# Design review: a minibinder against an Asn/Gln amidotransferase domain-containing protein from Strongylidae

The target was the Asn/Gln amidotransferase domain-containing protein from Strongylidae, possibly a single domain of it.

Target sequence: MFRPEFAKQFMAIVEYYVDRKITKLRALEALRSFVTKVQDAAEYFEKENAWRISDERQILAMAEEALKANEKVAMKAATGHAKSLSKLRKLLVDRSNKRIEVEDAEKAIAMGLESLKKVQANVS

Starting binder, the first reference: MKINLKELEELAKRFAEGFLFAKSSLKASGKYGNSRAIQLLAVGFDLFVSLFKGDDDGYDDDEDEEDEEIAIKLFIRFLRKAQ

Computed backbone of the complex, before any changes:
């Protein structure tokens, strides 16, 4: 009937997401799981190593590594190919175990691609 | 997301009850101002709606949108009924 424990953990997830402690994707995964089996939200995210990565330098470094590992897709994305850009964004989010927010991944990929364009255009 | 109507109604009911309990707890605590409480409730609703969005693979999008609309209507209905 009434389930105060679910409501408590539901709002804990919402608060973590609003406070940028977890990503939207991780919030949704937790909610789906908690509908079936309610857990302590903080313990769940700690056990899953799910806390959001927010350091811009770290995210950029991860983006640059992803671009180097996927040069062909990166080259197409640098020309403005939308599907290649979406693929790189998804790869970065997935490699972080969904700990990088989609908007942050987008920004870091764009910054990494701008660096790639400058190198290709002229090194002299 | 494809679920039968009974499961959808139960899910909407549980989220509406959880949402109202959270709203009452925020109000009673006095811990959060109106802006913070509104933000948390709005975000909570957006997360609930997002649970019913399927993967975007380009097939059967109409079915996903229909489920989402039904879930929203049931959530609002149970929200009003519980008040």
């Amino acid at each position: 009937m009434f389930r105060p424990e679910f409501a408590k953990q539901f709002m804990a997830i919402v608060e973590y997401y609003v406070d940028r402690k977890i990503t939207k994707l991780r919030a949704l995964e937790a909610l789906r799981s908690f509908v079936t089996k309610v857990q302590d939200a903080a313990e769940y995210f700690e056990k899953e190593n799910a806390w959001r990565i927010s350091d811009e330098r770290q995210i950029l470094a991860m983006a640059e590594e992803a671009l180097k590992a996927n040069e062909k897709v990166a080259m197409k994305a640098a020309t403005g190919h939308a599907k290649s850009l979406s693929k790189l964004r998804k790869l970065l989010v997935d490699r972080s175990n969904k700990r990088i927010e989609v908007e942050d991944a987008e920004k870091a990929i764009a910054m990494g691609l701008e660096s790639l364009k400058k190198v290709q255009a002229n090194v002299s | 997301m494809k679920i039968n109507l009974k499961e959808l109604e139960e899910l909407a009911k549980r989220f509406a009850e959880g949402f109202l309990f959270a709203k009452s707890s925020l109000k009673a605590s006095g811990k959060y101002g109106n802006s913070r409480a509104i933000q948390l409730l709005a975000v909570g609703f957006d997360l609930f709606v997002s649970l019913f969005k399927g993967d975007d693979d380009g097939y059967d999008d109409d079915e996903d949108e229909e489920d989402e609309e039904i879930a929203i209507k049931l959530f609002i209905r149970f929200l009003r009924k519980a008040q």

The structures and the verdicts on binding below were all computed, and no experiment stands behind any of them.

## 1. Glu17→Gln + Gly44→Ala

The mutant with Glu17→Gln in helix 1 and Gly44→Ala in helix 2 was predicted to bind about as well as the reference, which stayed in place. Glu17 had only grazed the target's Met1, and Gln17 made no steady contact. Gly44 sat close to the target's Phe10 and Val14 without much contact; Ala44 rested against Phe10. Elsewhere, binder Phe21 lost its contact with the target's Phe2, and binder Tyr32 its packing against Glu15. The small gain at position 44 may have been offset by these losses, though the pair cannot show what each mutation did.

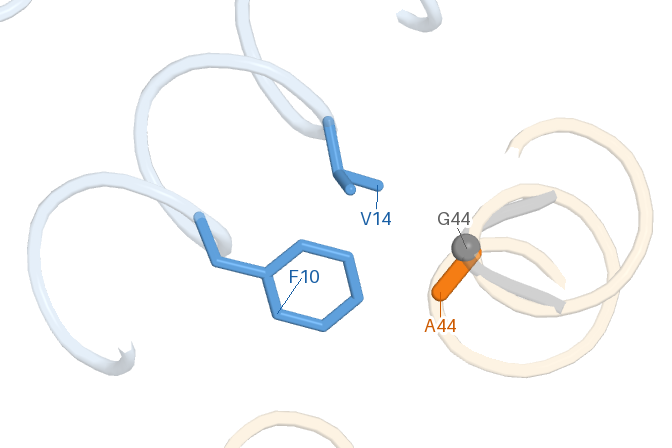
Gly44→Ala in helix 2 of the binder (old side chain gray, new one orange), beside the target's Phe10 and Val14 (blue). These views use one predicted model apiece and draw its polar contacts as dashes; some don't hold up in repeat predictions, and the text doesn't count them.

## 2. Leu51→Glu + Lys53→Arg

With Leu51→Glu near the end of helix 2 and Lys53→Arg in the loop after it, the mutant was expected to be a weaker binder than the reference, which was kept. Leu51 had lain against the target's Leu28, Leu31 and Arg32, while Lys53 had no steady contact. The model did not place either new side chain with confidence, so no new contacts can be read from it. A likely reason is that Glu51 brought a charge to a site lined partly by two leucines, even though Arg32 offered an opposite charge nearby.

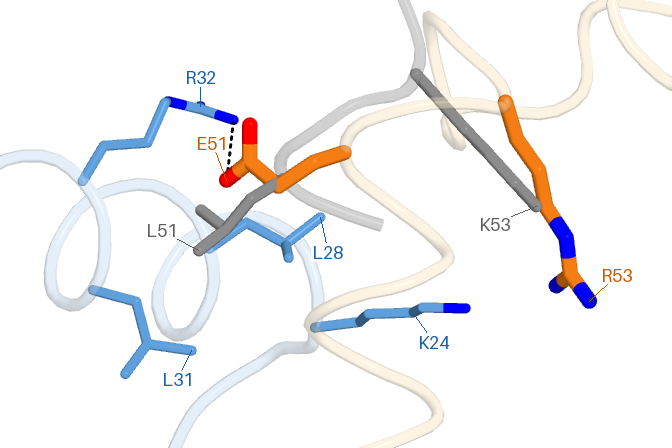
Leu51→Glu and Lys53→Arg, shown with the target's Lys24, Leu28, Leu31 and Arg32.

## 3. Ile3→Tyr + Asp64→His

The mutant joining Ile3→Tyr, in the loop at the start of the chain, to Asp64→His, in helix 3, was predicted to improve binding and became the new reference. Ile3 had touched nothing steadily; Tyr3 came just within reach of the target's Arg32. Position 64 had no steady target contact before or after. One light contact is thin evidence for the gain, and the two mutations were not separated, so its source stays open.

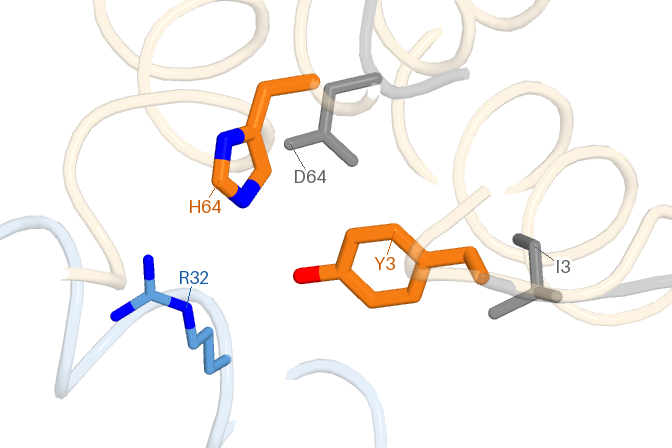
Ile3→Tyr and Asp64→His, with the target's Arg32.

## 4. Ala22→His + Gly44→Ala

Gly44→Ala returned, this time beside Ala22→His in helix 1, and the modelled interaction got weaker; the reference stood. His22 kept the contact that Ala22 had made with the target's Met11, and Ala44 again rested on Phe10. What disappeared was the salt bridge from binder Arg36 to the target's Glu15. The larger, more polar His22 may have fitted less well than alanine beside Met11, but the pairing leaves that unproven.

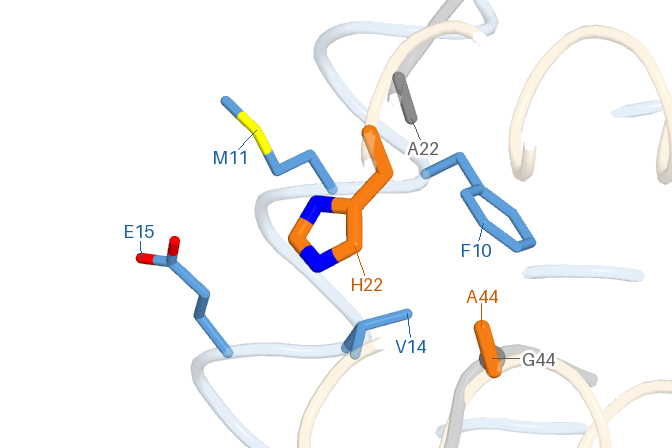
Ala22→His and Gly44→Ala, with the target's Phe10, Met11, Val14 and Glu15.

## 5. Phe19→Leu + Phe21→Pro

Two changes in helix 1, Phe19→Leu and Phe21→Pro, gave a mutant that scored far below the reference in the predictions and was dropped. Phe21 had packed against the target's Phe2, Pro4 and Ala7, and Pro21 held none of them. Leu19 gained a contact with Met11, where Phe19 had only brushed Phe10. The whole binder also shifted: Leu11 lost Val35, Ala22 lost Met11 and Arg36 lost its salt bridge with Glu15, while Leu51 picked up Leu31. Proline commonly disrupts helices, which probably contributed to the shift.

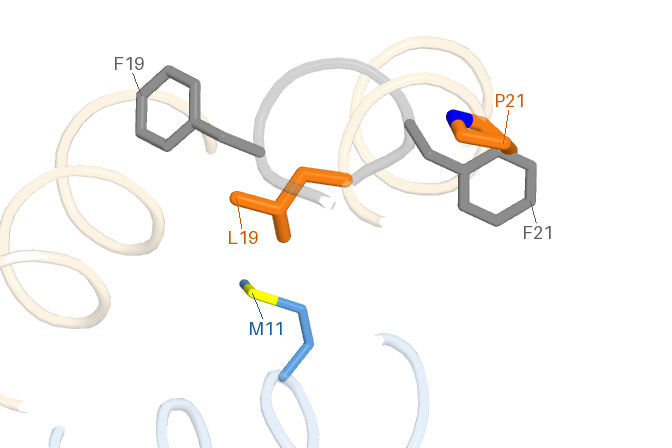
Phe19→Leu and Phe21→Pro, with the old binder laid onto the new pose and the target's Met11 drawn.

## 6. Leu11→Gly

Leu11→Gly, a single mutation in helix 1, was predicted to impair binding, and the reference was retained. Leu11 had packed against the target's Val35; Gly11 had no side chain to do so and made no steady contact. Binder Leu51 gained Leu31 in this model, but that did not make up the difference. Because nothing else was changed, the predicted loss belongs to this position, and the missing hydrophobic contact with Val35 is the simplest explanation.

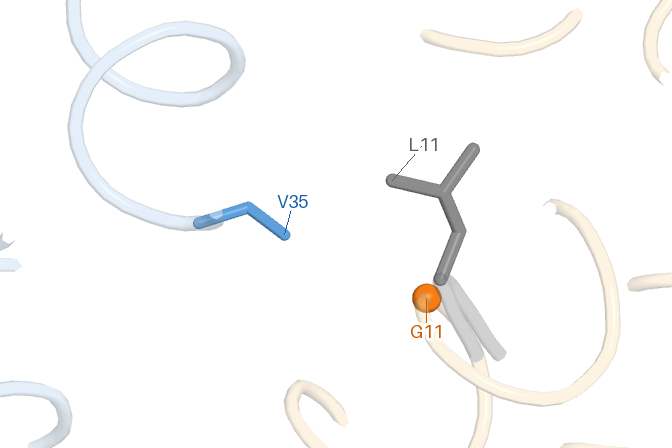
Leu11→Gly, with the target's Val35.

## 7. Asp55→Glu + Asp57→Gln

In the acidic loop after helix 2, Asp55→Glu and Asp57→Gln left the computed binding essentially level with the reference, which was not replaced. Neither aspartate had touched the target steadily. Glu55 came marginally close to the target's Leu25 and Leu28, and Gln57 remained without contact. The result suggests that modest changes here matter little, as might be expected of side chains outside the main interface.

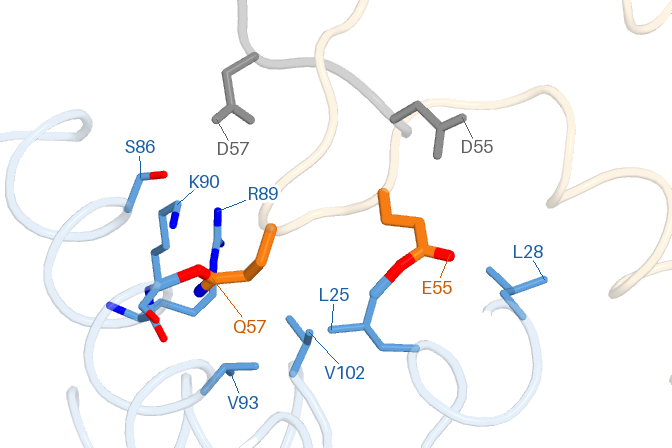
Asp55→Glu and Asp57→Gln, with the old binder laid onto the new pose, near the target's Leu25, Leu28, Ser86, Arg89, Lys90, Val93 and Val102.

## 8. Gly18→Ala

Gly18→Ala, made alone in helix 1, was computed to be favorable, and this mutant took over as the reference. Gly18 had sat near the target's Phe6, Ala7 and Phe10 with only marginal contact. Ala18 packed properly against Phe6 and Ala7. The added methyl group is small enough for a close helix-to-helix site and hydrophobic enough to suit these neighbors, which probably accounts for the predicted gain.

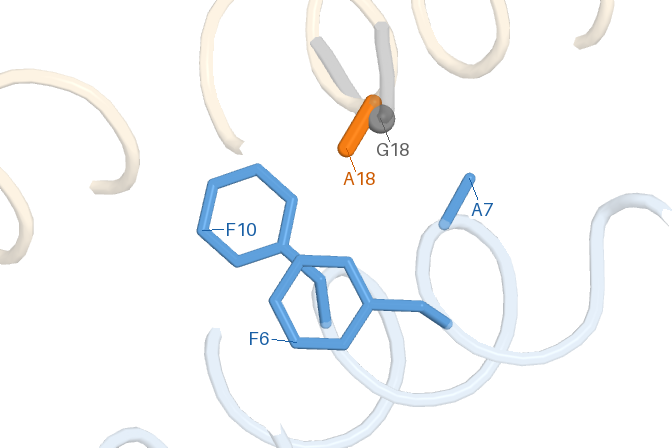
Gly18→Ala, with the target's Phe6, Ala7 and Phe10.

## 9. Gly44→Ile + Leu51→Glu

The mutant with Gly44→Ile and Leu51→Glu, both in helix 2, was expected to be a much weaker binder, so the reference held. On paper it gained contacts: Ile44 packed against the target's Phe10 and Val14, and Glu51 formed a salt bridge with Arg32. But Glu51 gave up Leu28, binder Arg14 lost its hydrogen bond to the backbone of Val35, and binder Phe15 lost Phe6 and Val35. Ile44 may have been too bulky where glycine had been, pushing helix 1 out of place, though Glu51 could share the blame.

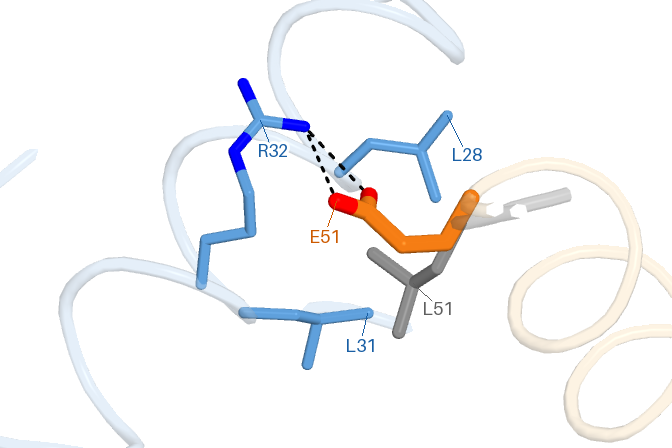
Leu51→Glu, with the target's Leu28, Leu31 and Arg32.

## 10. Ala18→Gly + Phe19→Leu

Ala18→Gly undid the earlier change at position 18 and was joined by Phe19→Leu; the modelled interaction became far weaker, and the reference did not change. Gly18 lost the target's Phe6 and kept only slight contact with Ala7 and Phe10. Leu19, by contrast, packed against Phe10 more fully than Phe19 had. Losing the methyl group at position 18 fits a predicted drop, given the gain when it was added alone, but how much Leu19 added to the damage is unknown.

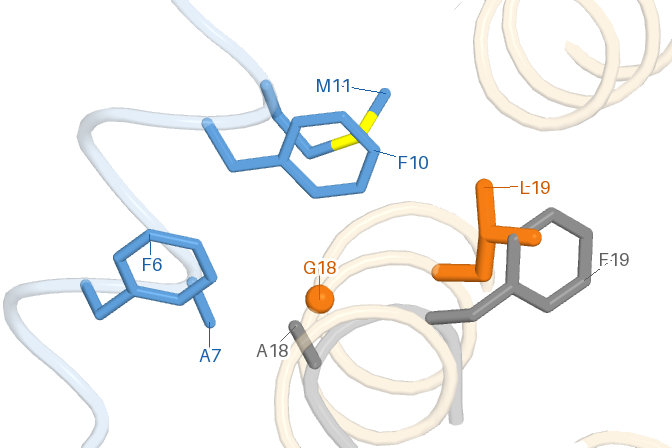
Ala18→Gly and Phe19→Leu, with the target's Phe6, Ala7, Phe10 and Met11.

## 11. Ser50→Leu

Ser50→Leu, a lone mutation in helix 2, scored below the reference in the predictions and was not carried forward. Ser50 had made a hydrogen bond to the target's Lys24 and packed against Leu28. Leu50 touched both residues, but without the hydrogen bond. Nearby, binder Asp46 lost its salt bridge with Lys24 and binder Leu47 its contact with the same lysine. A nonpolar side chain cannot hydrogen-bond to a charged lysine, which probably made it a poor exchange here.

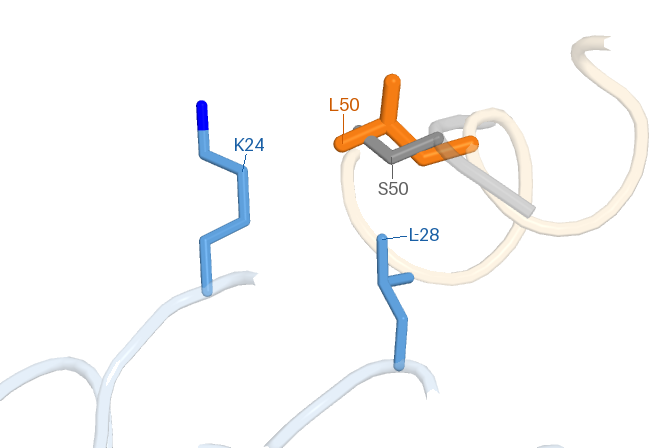
Ser50→Leu, with the target's Lys24 and Leu28.

## 12. Ala18→Ser + Tyr59→Lys

For Ala18→Ser in helix 1 with Tyr59→Lys in a loop, no real change in binding was predicted, and the reference remained. Ser18 kept the target's Phe6 and Ala7 and added Phe10. Tyr59 had packed against the target's Lys83; Lys59, carrying the same charge as that residue, made no steady contact. Serine is close to alanine in size, so it seems to have been tolerated at position 18, although an effect from one mutation could be hiding an opposite one from the other.

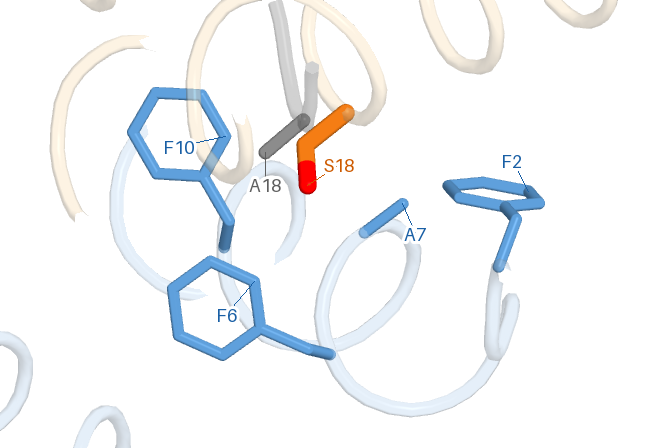
Ala18→Ser, with the target's Phe2, Phe6, Ala7 and Phe10.

## 13. Phe19→Val + Leu47→Phe

Phe19→Val in helix 1 and Leu47→Phe in helix 2 together were predicted to impair binding severely, and the reference stayed. Leu47 had been packed among the target's Val14, Tyr17, Lys24, Ala27, Leu28 and Leu31. Phe47 kept all six and added Phe10, while Val19 lost the faint touch Phe19 had on Phe10. Binder Arg14 lost its hydrogen bond to the backbone of Val35, and binder Phe15 lost Phe6 and Leu31; Leu51 gained Leu31. The larger ring at position 47 may have disturbed its surroundings, so more contact at one residue did not mean a better interface.

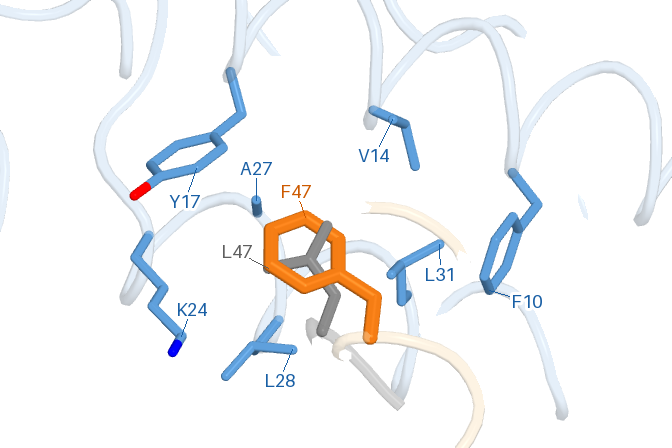
Leu47→Phe, with the target's Phe10, Val14, Tyr17, Lys24, Ala27, Leu28 and Leu31.

## 14. Phe15→Tyr + Phe21→Trp

Enlarging two aromatic residues of helix 1, by Phe15→Tyr and Phe21→Trp, yielded an expected weaker binder, and the reference was kept. Phe15 had packed against the target's Phe6, Phe10, Leu31 and Val35. Tyr15 kept Phe6 and Val35 and formed a hydrogen bond to the backbone of Leu31, but lost its packing on Phe10 and Leu31. Trp21 held on to Pro4 and Ala7 and added Lys8. The polar hydroxyl at position 15 may have suited this greasy pocket poorly, though Trp21 cannot be cleared.

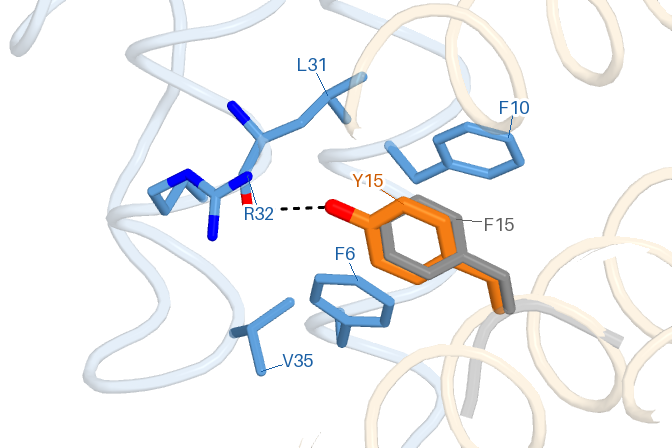
Phe15→Tyr, with the target's Phe6, Phe10, Leu31, Arg32 and Val35.

## 15. Ala18→Gly + Leu26→Ala

Another return to glycine, Ala18→Gly, came with Leu26→Ala further along helix 1, and the result was computed to be strongly unfavorable; the reference was unchanged. Gly18 again lost its firm hold on the target's Phe6 and Ala7, leaving marginal contact with Ala7, Phe10 and Met11. Leu26 had barely reached Met11, and Ala26 did not reach it at all. Both mutations removed hydrophobic bulk, which probably explains the direction of the result but not how the loss was shared.

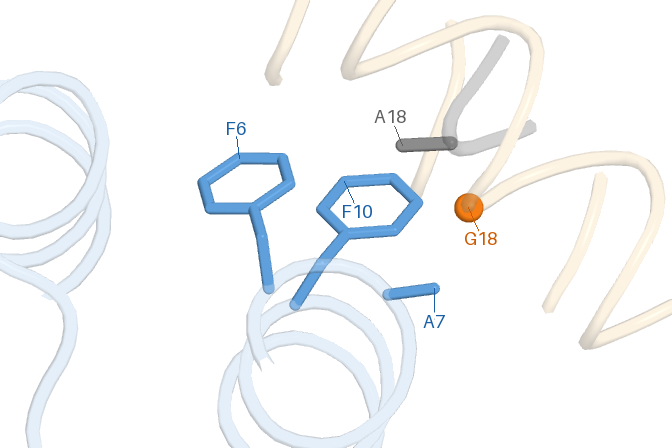
Ala18→Gly, with the target's Phe6, Ala7 and Phe10.

## 16. Tyr32→Gln + Leu47→Tyr

Tyr32→Gln, in the loop between the first two helices, and Leu47→Tyr, in helix 2, made a mutant predicted to bind far less well than the reference, which stood. Tyr32 had hydrogen-bonded to the target's Glu15 and packed against it; Leu47 had filled the site formed by Val14, Tyr17, Lys24, Ala27, Leu28 and Leu31. The model gave no trustworthy position for either replacement. Tyr47 was both larger and more polar than leucine, a probable handicap in a mostly hydrophobic site.

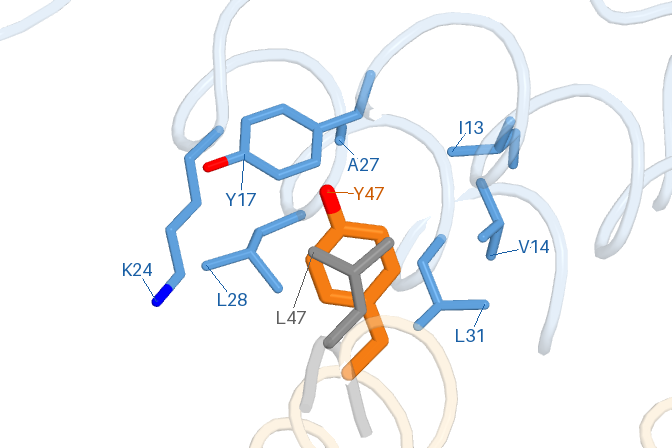
Leu47→Tyr, with the target's Ile13, Val14, Tyr17, Lys24, Ala27, Leu28 and Leu31.

## 17. Leu40→Arg + Leu47→Arg

Placing two arginines in helix 2, through Leu40→Arg and Leu47→Arg, was expected to weaken binding greatly, and the reference was not replaced. Leu40 had packed against the target's Val14, Glu15 and Val18, and Leu47 against the same six residues as before. Neither arginine was modelled in a reliable position. Charged side chains are costly to bury among hydrophobic ones, and Arg47 would also have faced the like charge of Lys24.

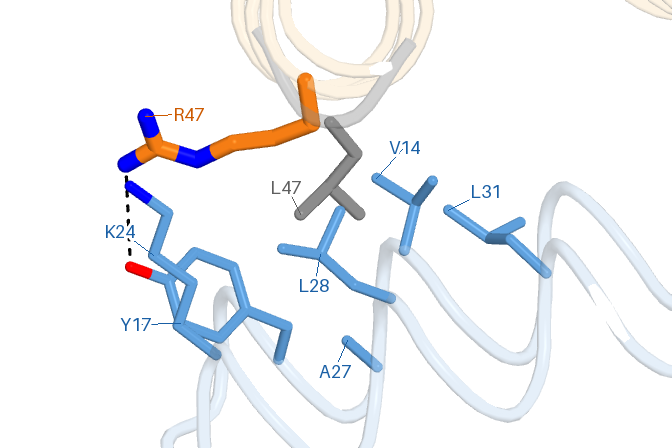
Leu47→Arg, with the target's Val14, Tyr17, Lys24, Ala27, Leu28 and Leu31.

## 18. Gly44→Ala + Gly58→Ser

Gly44→Ala appeared once more, now with Gly58→Ser in a loop, and the mutant scored above the reference in the predictions, replacing it. Ala44 packed against the target's Phe10, where Gly44 had only skimmed Phe10 and Val14. Position 58 had no steady contact in either form. The small hydrophobic contact with Phe10 is a plausible source of the gain, but Ser58 was never tested apart from it.

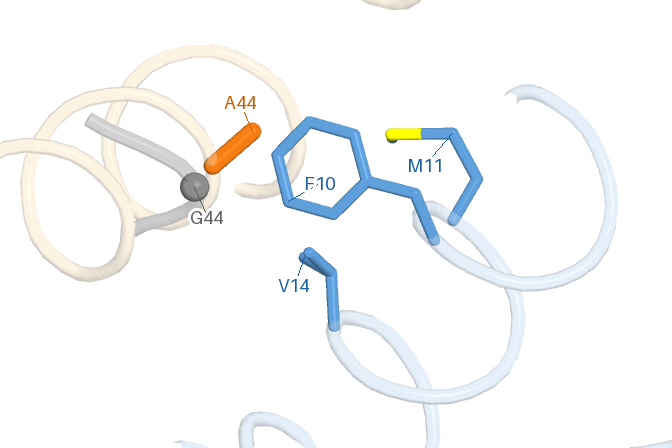
Gly44→Ala, with the target's Phe10, Met11 and Val14.

## The best design

This last mutant was the best of the series and was predicted to be a far stronger binder than the starting design. It carried Ile3→Tyr, Gly18→Ala, Gly44→Ala, Gly58→Ser and Asp64→His.

Final binder: MKYNLKELEELAKRFAEAFLFAKSSLKASGKYGNSRAIQLLAVAFDLFVSLFKGDDDSYDDDEHEEDEEIAIKLFIRFLRKAQ

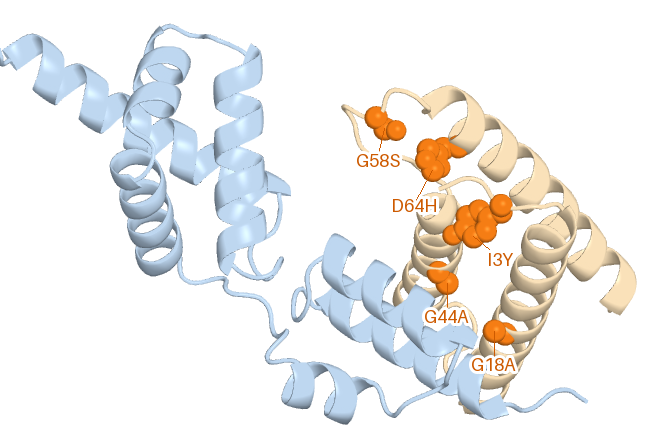
The whole final complex, target in pale blue and binder in pale orange, with the side chains that differ from the start as orange spheres.

## What this target wants from a binder

The predictions favored two binder helices that set hydrophobic side chains against the target's helices, with a few polar contacts around them. In helix 1, Leu11 met Val35, and its loss alone was predicted to hurt. Phe15 and Phe21 covered the area from Phe2 to Phe10, and no replacement tried at either was favored, though each was tested only in pairs.

Position 18 wanted a small side chain. Alanine was better than glycine when tested alone, and serine appeared tolerable. Position 44 also seemed to suit alanine, but its results varied with its partners: level, worse, then better. Isoleucine there came with a large predicted loss, alongside Leu51→Glu.

In helix 2, Leu47 filled the central hydrophobic site. Phenylalanine, tyrosine and arginine all accompanied large predicted losses, so leucine is the safest choice, even though no trial isolated it. Leu40 and Leu51 also belonged to this hydrophobic face, and charge at either coincided with weaker predictions. A salt bridge to Arg32 did not rescue Glu51.

The polar partners deserve keeping: Arg36 for the target's Glu15 and Asp19, and Asp46 and Ser50 for Lys24. Only Ser50 was tested directly, and leucine there was predicted to be worse. Phe19 should be changed with caution, since all three mutants that altered it fell far behind, though always with a partner and despite its slight contact with the target. The loop at positions 55 and 57 looked more forgiving.

Above all, the predictions favored filling small gaps with small side chains, and disfavored putting bulk, charge or proline into helix positions that already fitted. Extra contacts at one residue were no guarantee of a better interface overall.